The target is an Asp23/Gls24 family envelope stress response protein from Clostridia, possibly a single domain of it: MANVGISPESKGKIVYNESIVKGIVAIAVESVEGVKIKVDKKGKSTLKDSVKIVSDKNGIYVTVCVSILYGYNVPDVSYNIQHEIRQNVESMSKYKISKVDVFINDVLFDSALSDN

The starting design is a minibinder of 94 residues: SLEMFKKLKKVLLEELELDPEDGDIYGAIFQLGIQYGDKEIAIKMFKAFVKRLKNSKENLKEKEKYAIIFEDVEDEELKEQKKEIEKIIEKLKN

Structure prediction before any mutation:
Amino acid sequence: MANVGISPESKGKIVYNESIVKGIVAIAVESVEGVKIKVDKKGKSTLKDSVKIVSDKNGIYVTVCVSILYGYNVPDVSYNIQHEIRQNVESMSKYKISKVDVFINDVLFDSALSDN
Amino acid sequence: SLEMFKKLKKVLLEELELDPEDGDIYGAIFQLGIQYGDKEIAIKMFKAFVKRLKNSKENLKEKEKYAIIFEDVEDEELKEQKKEIEKIIEKLKN
Repeated sequence: MANVGISPESKGKIVYNESIVKGIVAIAVESVEGVKIKVDKKGKSTLKDSVKIVSDKNGIYVTVCVSILYGYNVPDVSYNIQHEIRQNVESMSKYKISKVDVFINDVLFDSALSDN
Repeated sequence: SLEMFKKLKKVLLEELELDPEDGDIYGAIFQLGIQYGDKEIAIKMFKAFVKRLKNSKENLKEKEKYAIIFEDVEDEELKEQKKEIEKIIEKLKN
């Protein structure tokens, strides 16, 4: 894992930092309609609880746990999350995404989300 | 982009409130500040990080990880803080 870091194209760029990648993941997930990250009963869940990052010579492996709003299609939402995470991470950080796994932990109903 | 930097800074600052002992978050905000020209947040995070390292019970390998994050620091105001990190690591070497 110590070998995952600055690519030859990133002279003077950010050294790999897992928290930056997790932050980008959070932004990407929030851009997808019908899904929430860091949801729990008390609203105290951290990105460590929702996002797991593993890296090797082939790139970055992201695992993210989300809640889905009732009525949304799980395969469609999962695909959109994977797409947005890859787009945001690779455009902002120069790191290559090898795989994104999306887990749906819970279903949220309109009454919990519609008052925003 | 600058809009994405602002969003990312906000997300990481909120995460830091939830886990103020996570050194990676201080380093992340510092690196973003340097990259996007927010010198004020970068200096604030670097100083807070050094203070945390002085009081931390983390082992030598964790502290060396953080020294790598700040390897490209060239700012005059931060040179003393960079020396402090190197001193902490040297003191922990056998």

The site on the target combines a largely hydrophobic helical face, including S19, I20, G23, I24, I27 and M92, with two loop stretches, S10 to N17 and G43 to K48. The binder starts with its first helix along that face and its second against target I14, V15, N17 and I20. Every structure and binding outcome here is a computed prediction, not a measurement.

Each mutant is compared with the reference, the best design so far. Swaps always name binder residues.

What happens with L12N+D72H? L12, in the binder's first helix, rests against target S19, while D72, in the fourth, grazes target G12.

Result: The mutant is predicted to bind far worse, and no reliable bound arrangement emerges. A polar asparagine may be a poor substitute for leucine's nonpolar surface, but this pair cannot tell us which swap is responsible.

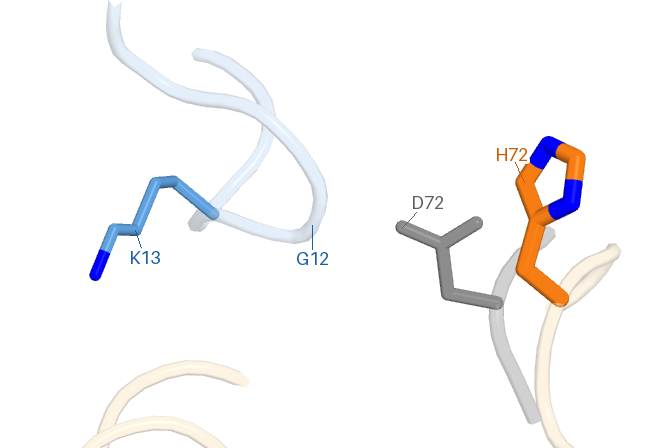
D72H overlaid on the reference pose near target G12 and K13, with the old side chain gray, the new one orange and target residues blue. Only one of the repeated predictions is pictured each time, with dashes for its possible hydrogen bonds; the text counts only contacts that most of the models share.

What about D24Y, in the second helix? D24 hydrogen-bonds to target N17 through its backbone.

Result: Predicted binding hardly changes, and the reference stays. Tyrosine keeps the bond, as we might expect when the main chain supplies it. Binder Q31 gains a hydrogen bond to target N17 and binder D72 a salt bridge to target K13, while binder Q35 leaves target I14.

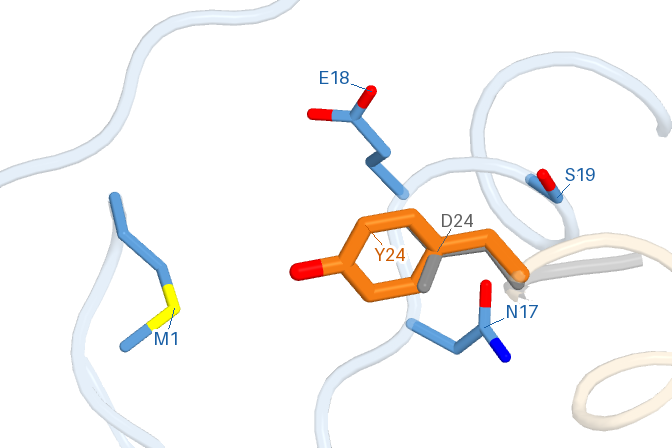
D24Y beside target M1, N17, E18 and S19.

How does L12V fare? The leucine against target S19 becomes a smaller hydrophobic residue.

Result: This mutant is predicted to bind far worse, with no dependable placement on the target. Being nonpolar is evidently not enough. Valine and asparagine both lack leucine's long hydrocarbon reach and both favor helices less, which may explain the two outcomes.

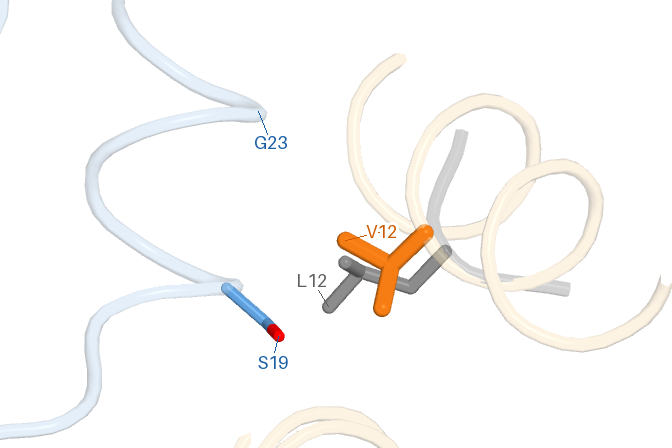
L12V with target S19 and G23.

What does A28L do? A28, in the second helix, sits against target I20.

Result: Far worse binding is predicted, and the complex has no convincing structure. Alanine probably lets the helix approach closely, leaving no room for leucine.

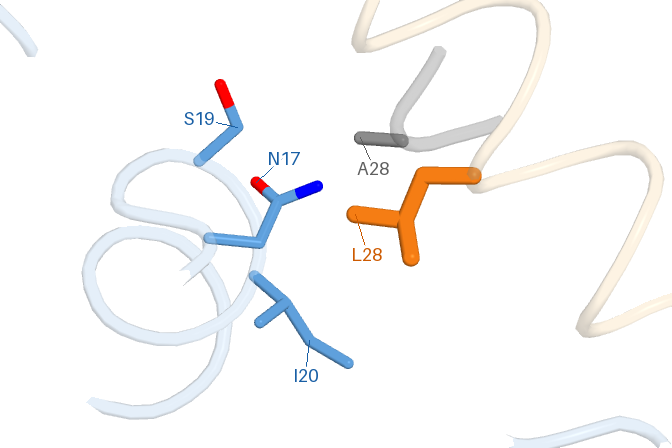
A28L with target N17, S19 and I20.

One turn along, how about L32Y? L32 touches both I14 and I20 of the target.

Result: The mutant is predicted to bind worse. Tyrosine keeps I20 but loses I14, suggesting that a flat ring with a polar tip fits between these isoleucines less well than leucine does.

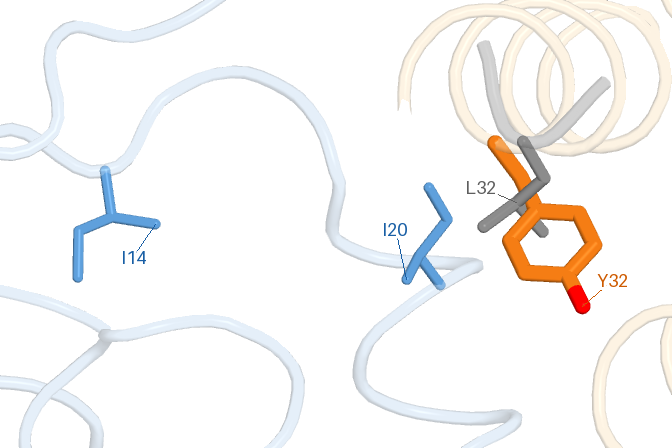
L32Y with target I14 and I20.

What do you expect from L8I+Q31E? L8 lies against target G23, I24 and I27, and Q31 hydrogen-bonds to the backbone of target V15.

Result: The pair is predicted to bind far worse, and the binder shifts. I8 keeps leucine's partners and adds target M92; E31 touches target I20 but loses the hydrogen bond. Binder L12 and Q35 also lose their contacts. Glutamate cannot donate a hydrogen bond as glutamine does, a plausible cause, though isoleucine's different shape may contribute.

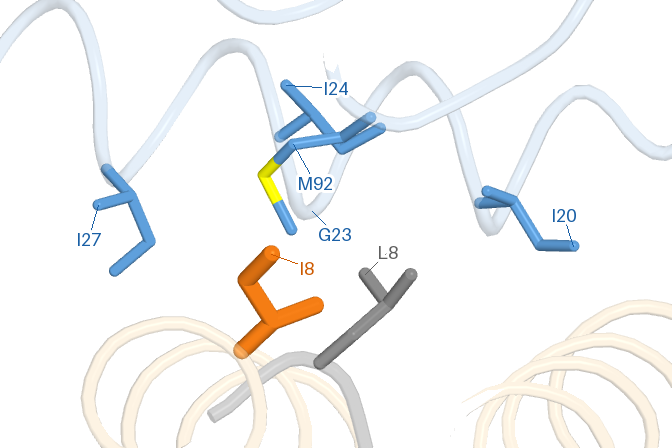
L8I among target I20, G23, I24, I27 and M92.

And Q35W+I68F? Q35 meets target I14, while I68, in the fourth helix, has no persistent partner on the target.

Result: Binding is predicted to be worse. W35 reaches target I14 and I20, and F68 finds no lasting contact. The binder moves and loses the bond from its D24 to target N17, so the added bulk of either ring may be displacing it.

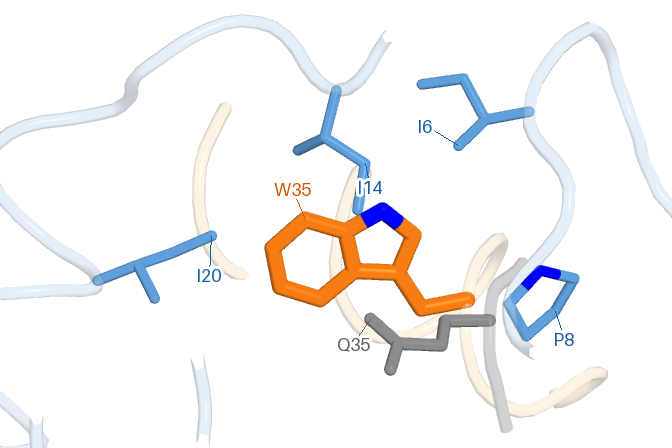
Q35W with target I6, P8, I14 and I20.

Where does D24E+K44E take us? D24 has its backbone bond to target N17; K44, in the third helix, makes no regular contact with the target.

Result: This design is predicted to bind worse. E24 keeps the bond, leans against target N17 and E18, and hydrogen-bonds to the E18 backbone, while E44 stays out of contact. These gains do not explain the decline, and the charge reversal at binder position 44 could be involved.

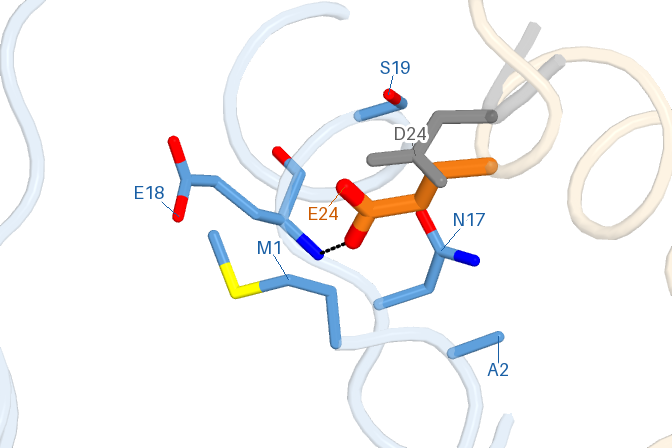
D24E beside target M1, A2, N17, E18 and S19.

What follows from E62I+K63M? Both charged residues are in the fourth helix, and neither consistently touches the target.

Result: The mutant is predicted to bind better and becomes the reference. Neither new side chain engages the target, but the binder shifts: its I34 now meets target K11, its K65 target V15, and its I68 target K13. The swaps may change how the fourth helix settles against the target loop, though we cannot separate their effects.

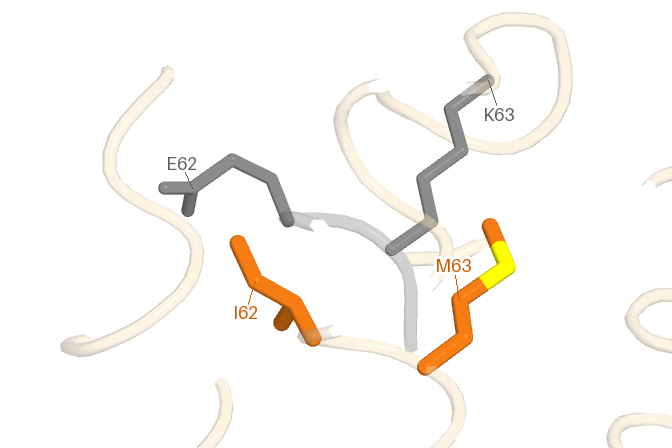
E62I and K63M, with no target residue close enough to draw.

With those swaps carried forward, what does S1L+V73E do? S1, at the binder's tip, brushes target V4, and V73, just past the fourth helix, brushes target G12.

Result: Worse binding is predicted. L1 has no lasting contact, and E73 only skims target K11. Binder E15 gains a salt bridge to target K38, but binder I69 loses its backbone bond to target K13, and binder D72 its contact there. The swaps may loosen the hold on this loop.

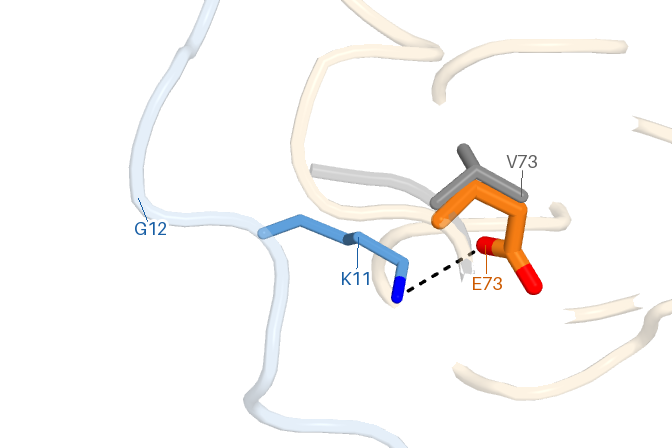
V73E near target K11 and G12.

What about D72H alone? In the present reference, D72 lies against target G12 and K13.

Result: The mutant is predicted to bind about as well, although H72 makes no sustained contact and binder E71 and I34 also lose contacts with the loop. That points toward L12N as the trouble in the first mutant, with the caveat that the reference has since changed.

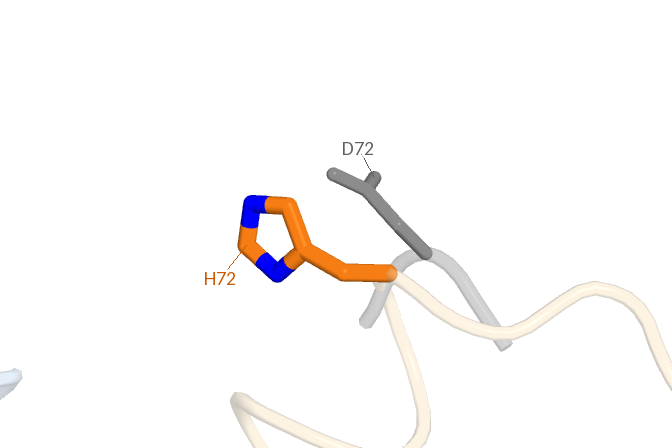
D72H, with the earlier binder overlaid on the new pose and no target residue close enough to draw.

How does A28W behave? Again we replace the alanine that faces target I20.

Result: It is predicted to bind far worse, and no trustworthy complex forms. Leucine and tryptophan give the same answer, strengthening the inference that space here is tight.

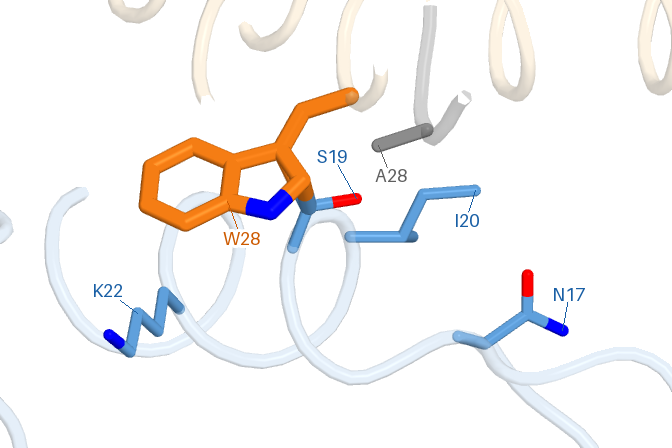
A28W with target N17, S19, I20 and K22.

What happens when L8T+E15D shortens two side chains in the first helix? L8 covers target G23, I24 and I27; E15 touches target L47 and hydrogen-bonds to its backbone.

Result: Predicted binding stays level. T8 gives up I27, D15 keeps L47 without the hydrogen bond, and binder L12 gains target G23. Since position 8 can accept a beta-branched residue here, Q31E looks the likelier culprit in L8I+Q31E, though it is never tested alone.

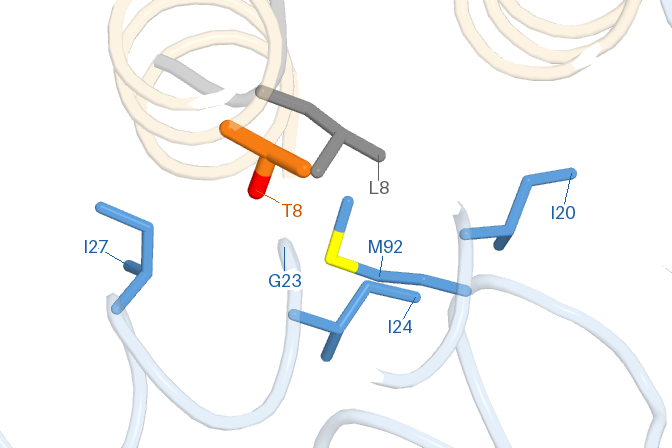
L8T among target I20, G23, I24, I27 and M92.

And if M4W+V11I enlarges two? M4 rests on target I27 and M92, while V11 lightly touches target G23, A26, I27 and L47.

Result: The prediction shows no real change. W4 adds target I24 and N88, and I11 settles against target A26 and I27. There seems to be room here, but filling it brings no advantage.

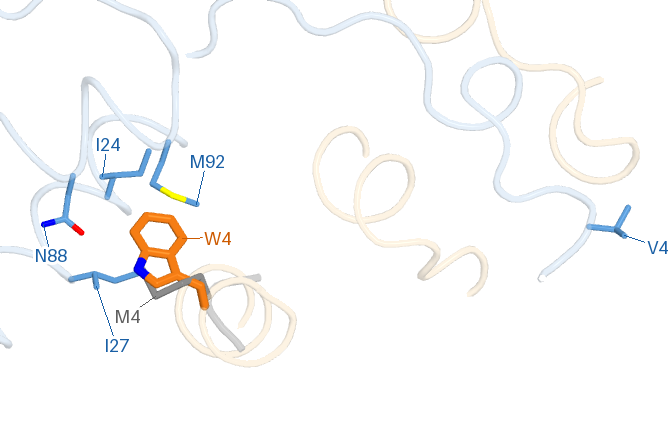
M4W with target V4, I24, I27, N88 and M92.

What does D72E do? It lengthens the acidic side chain next to target G12 and K13.

Result: This mutant is predicted to bind much like the reference. E72 keeps both partners, while binder E71 loses its salt bridge to target K13, so that bridge appears dispensable.

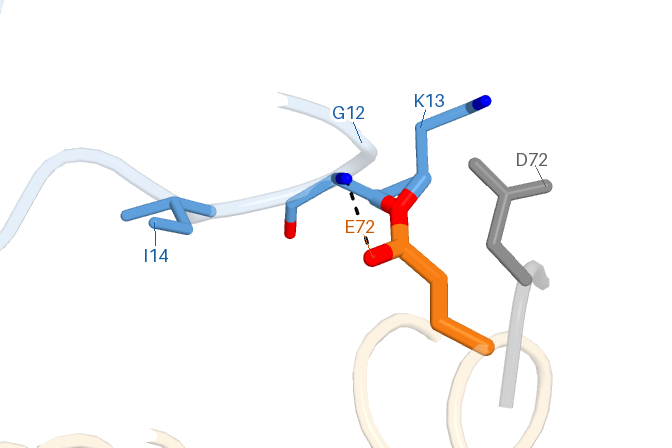
D72E with target G12, K13 and I14.

How about Y36L? Y36, in the second helix, has only glancing contact with target N3 and V4.

Result: Binding is predicted to be about the same. L36 has no regular partner. Binder F5 gains target M92, binder D24 and Y66 hydrogen-bond to target N17, and binder L32 leaves target I20. The tyrosine probably contributes little.

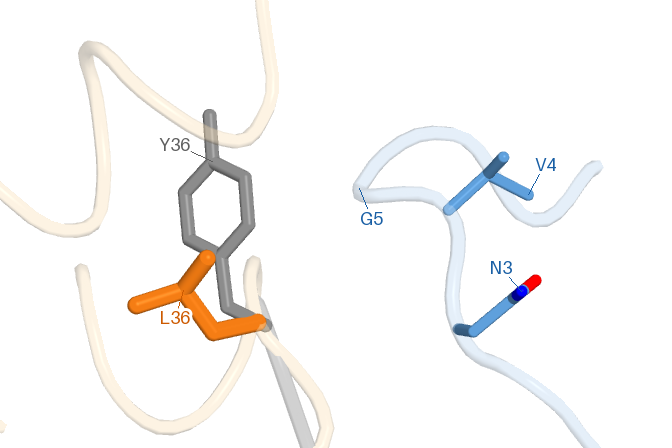
Y36L near target N3, V4 and G5.

What do you make of G27T+I69Q? G27, in the second helix, grazes target N17. I69 touches target V15 and shares a backbone-to-backbone hydrogen bond with target K13.

Result: The pair leaves predicted binding essentially unchanged. T27 hydrogen-bonds to target N17, while Q69 only skims target G12, K13 and V15. A gain may offset a loss, or neither may matter much.

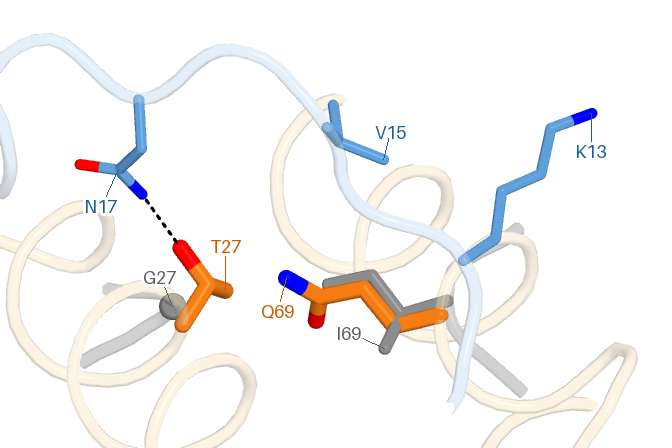
G27T and I69Q with target K13, V15 and N17.

What comes of Q35L? In this reference, Q35 makes only faint contact with target G5, I6, K11 and I14.

Result: It is predicted to bind neither better nor worse. L35 finds no stable partner, and binder I34, I69 and E71 lose interactions with target K11 or K13. These loop contacts seem able to lapse at little cost.

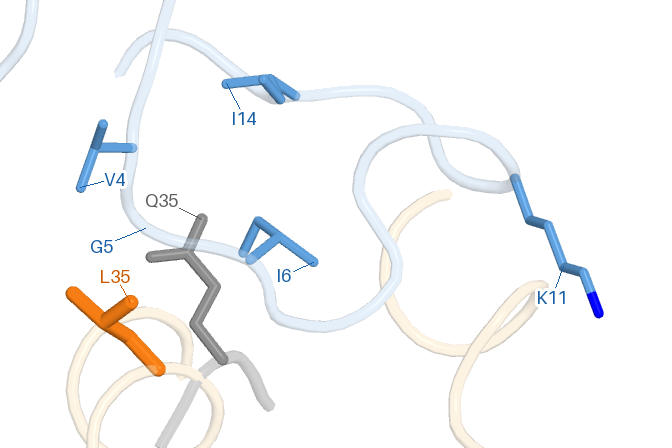
Q35L with target V4, G5, I6, K11 and I14.

What about E86L? E86, in the fifth helix, has no sustained contact with the target.

Result: The mutant is predicted to bind better and becomes the reference. L86 does not engage the target either, so contacts offer no explanation. Leucine may help the binder's own helices hold together.

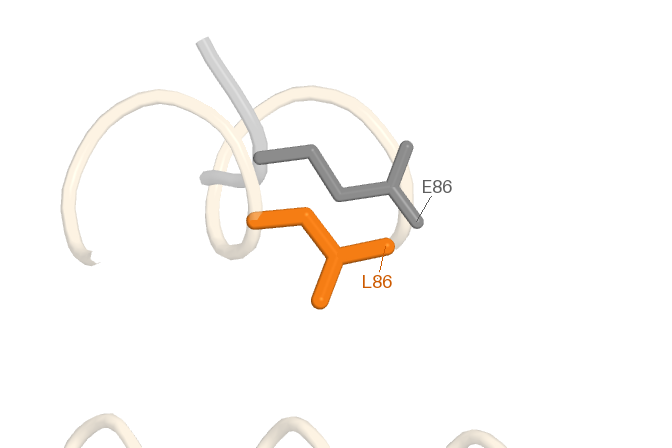
E86L, with no target residue close enough to draw.

The best design overall carries E62I+K63M+E86L and is predicted to bind far better than the start, with a confidently modelled interface: SLEMFKKLKKVLLEELELDPEDGDIYGAIFQLGIQYGDKEIAIKMFKAFVKRLKNSKENLKIMEKYAIIFEDVEDEELKEQKKEILKIIEKLKN

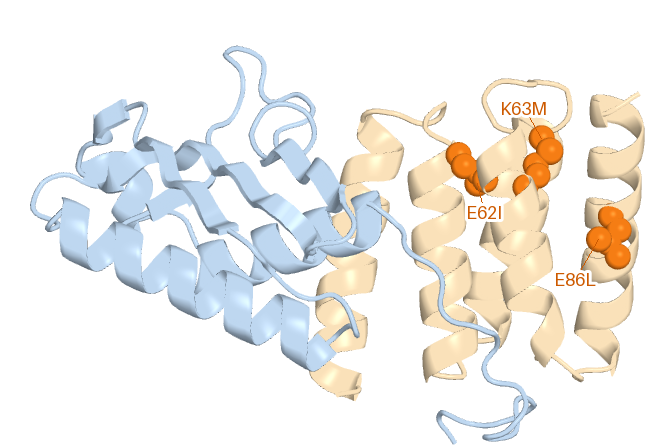
The final complex, with the target pale blue, the binder pale orange and the changed side chains as orange spheres.

So what does this target want from a binder? The predictions favor a largely hydrophobic first helix, with M4, K7 and L8 covering the patch around target I27 and a leucine at position 12 against target S19. In the second helix they favor a small residue at 28 and leucine at 32, both facing target I20, and probably a hydrogen-bond donor such as glutamine at 31 for the target V15 backbone. Binder position 24 holds target N17 through its main chain. Binder K65, I68, I69, E71 and D72 line the target loop from G12 to Y16, where individual contacts appear more forgiving.

The predictions argue against shortening binder L12, adding bulk at binder position 28 or putting tyrosine at 32. They give no reward for extra contacts as such. What they do favor is hydrophobic side chains in place of charged ones at binder positions 62 and 63, taken together, and at 86, all outside the contact surface and presumably acting through the binder's own structure.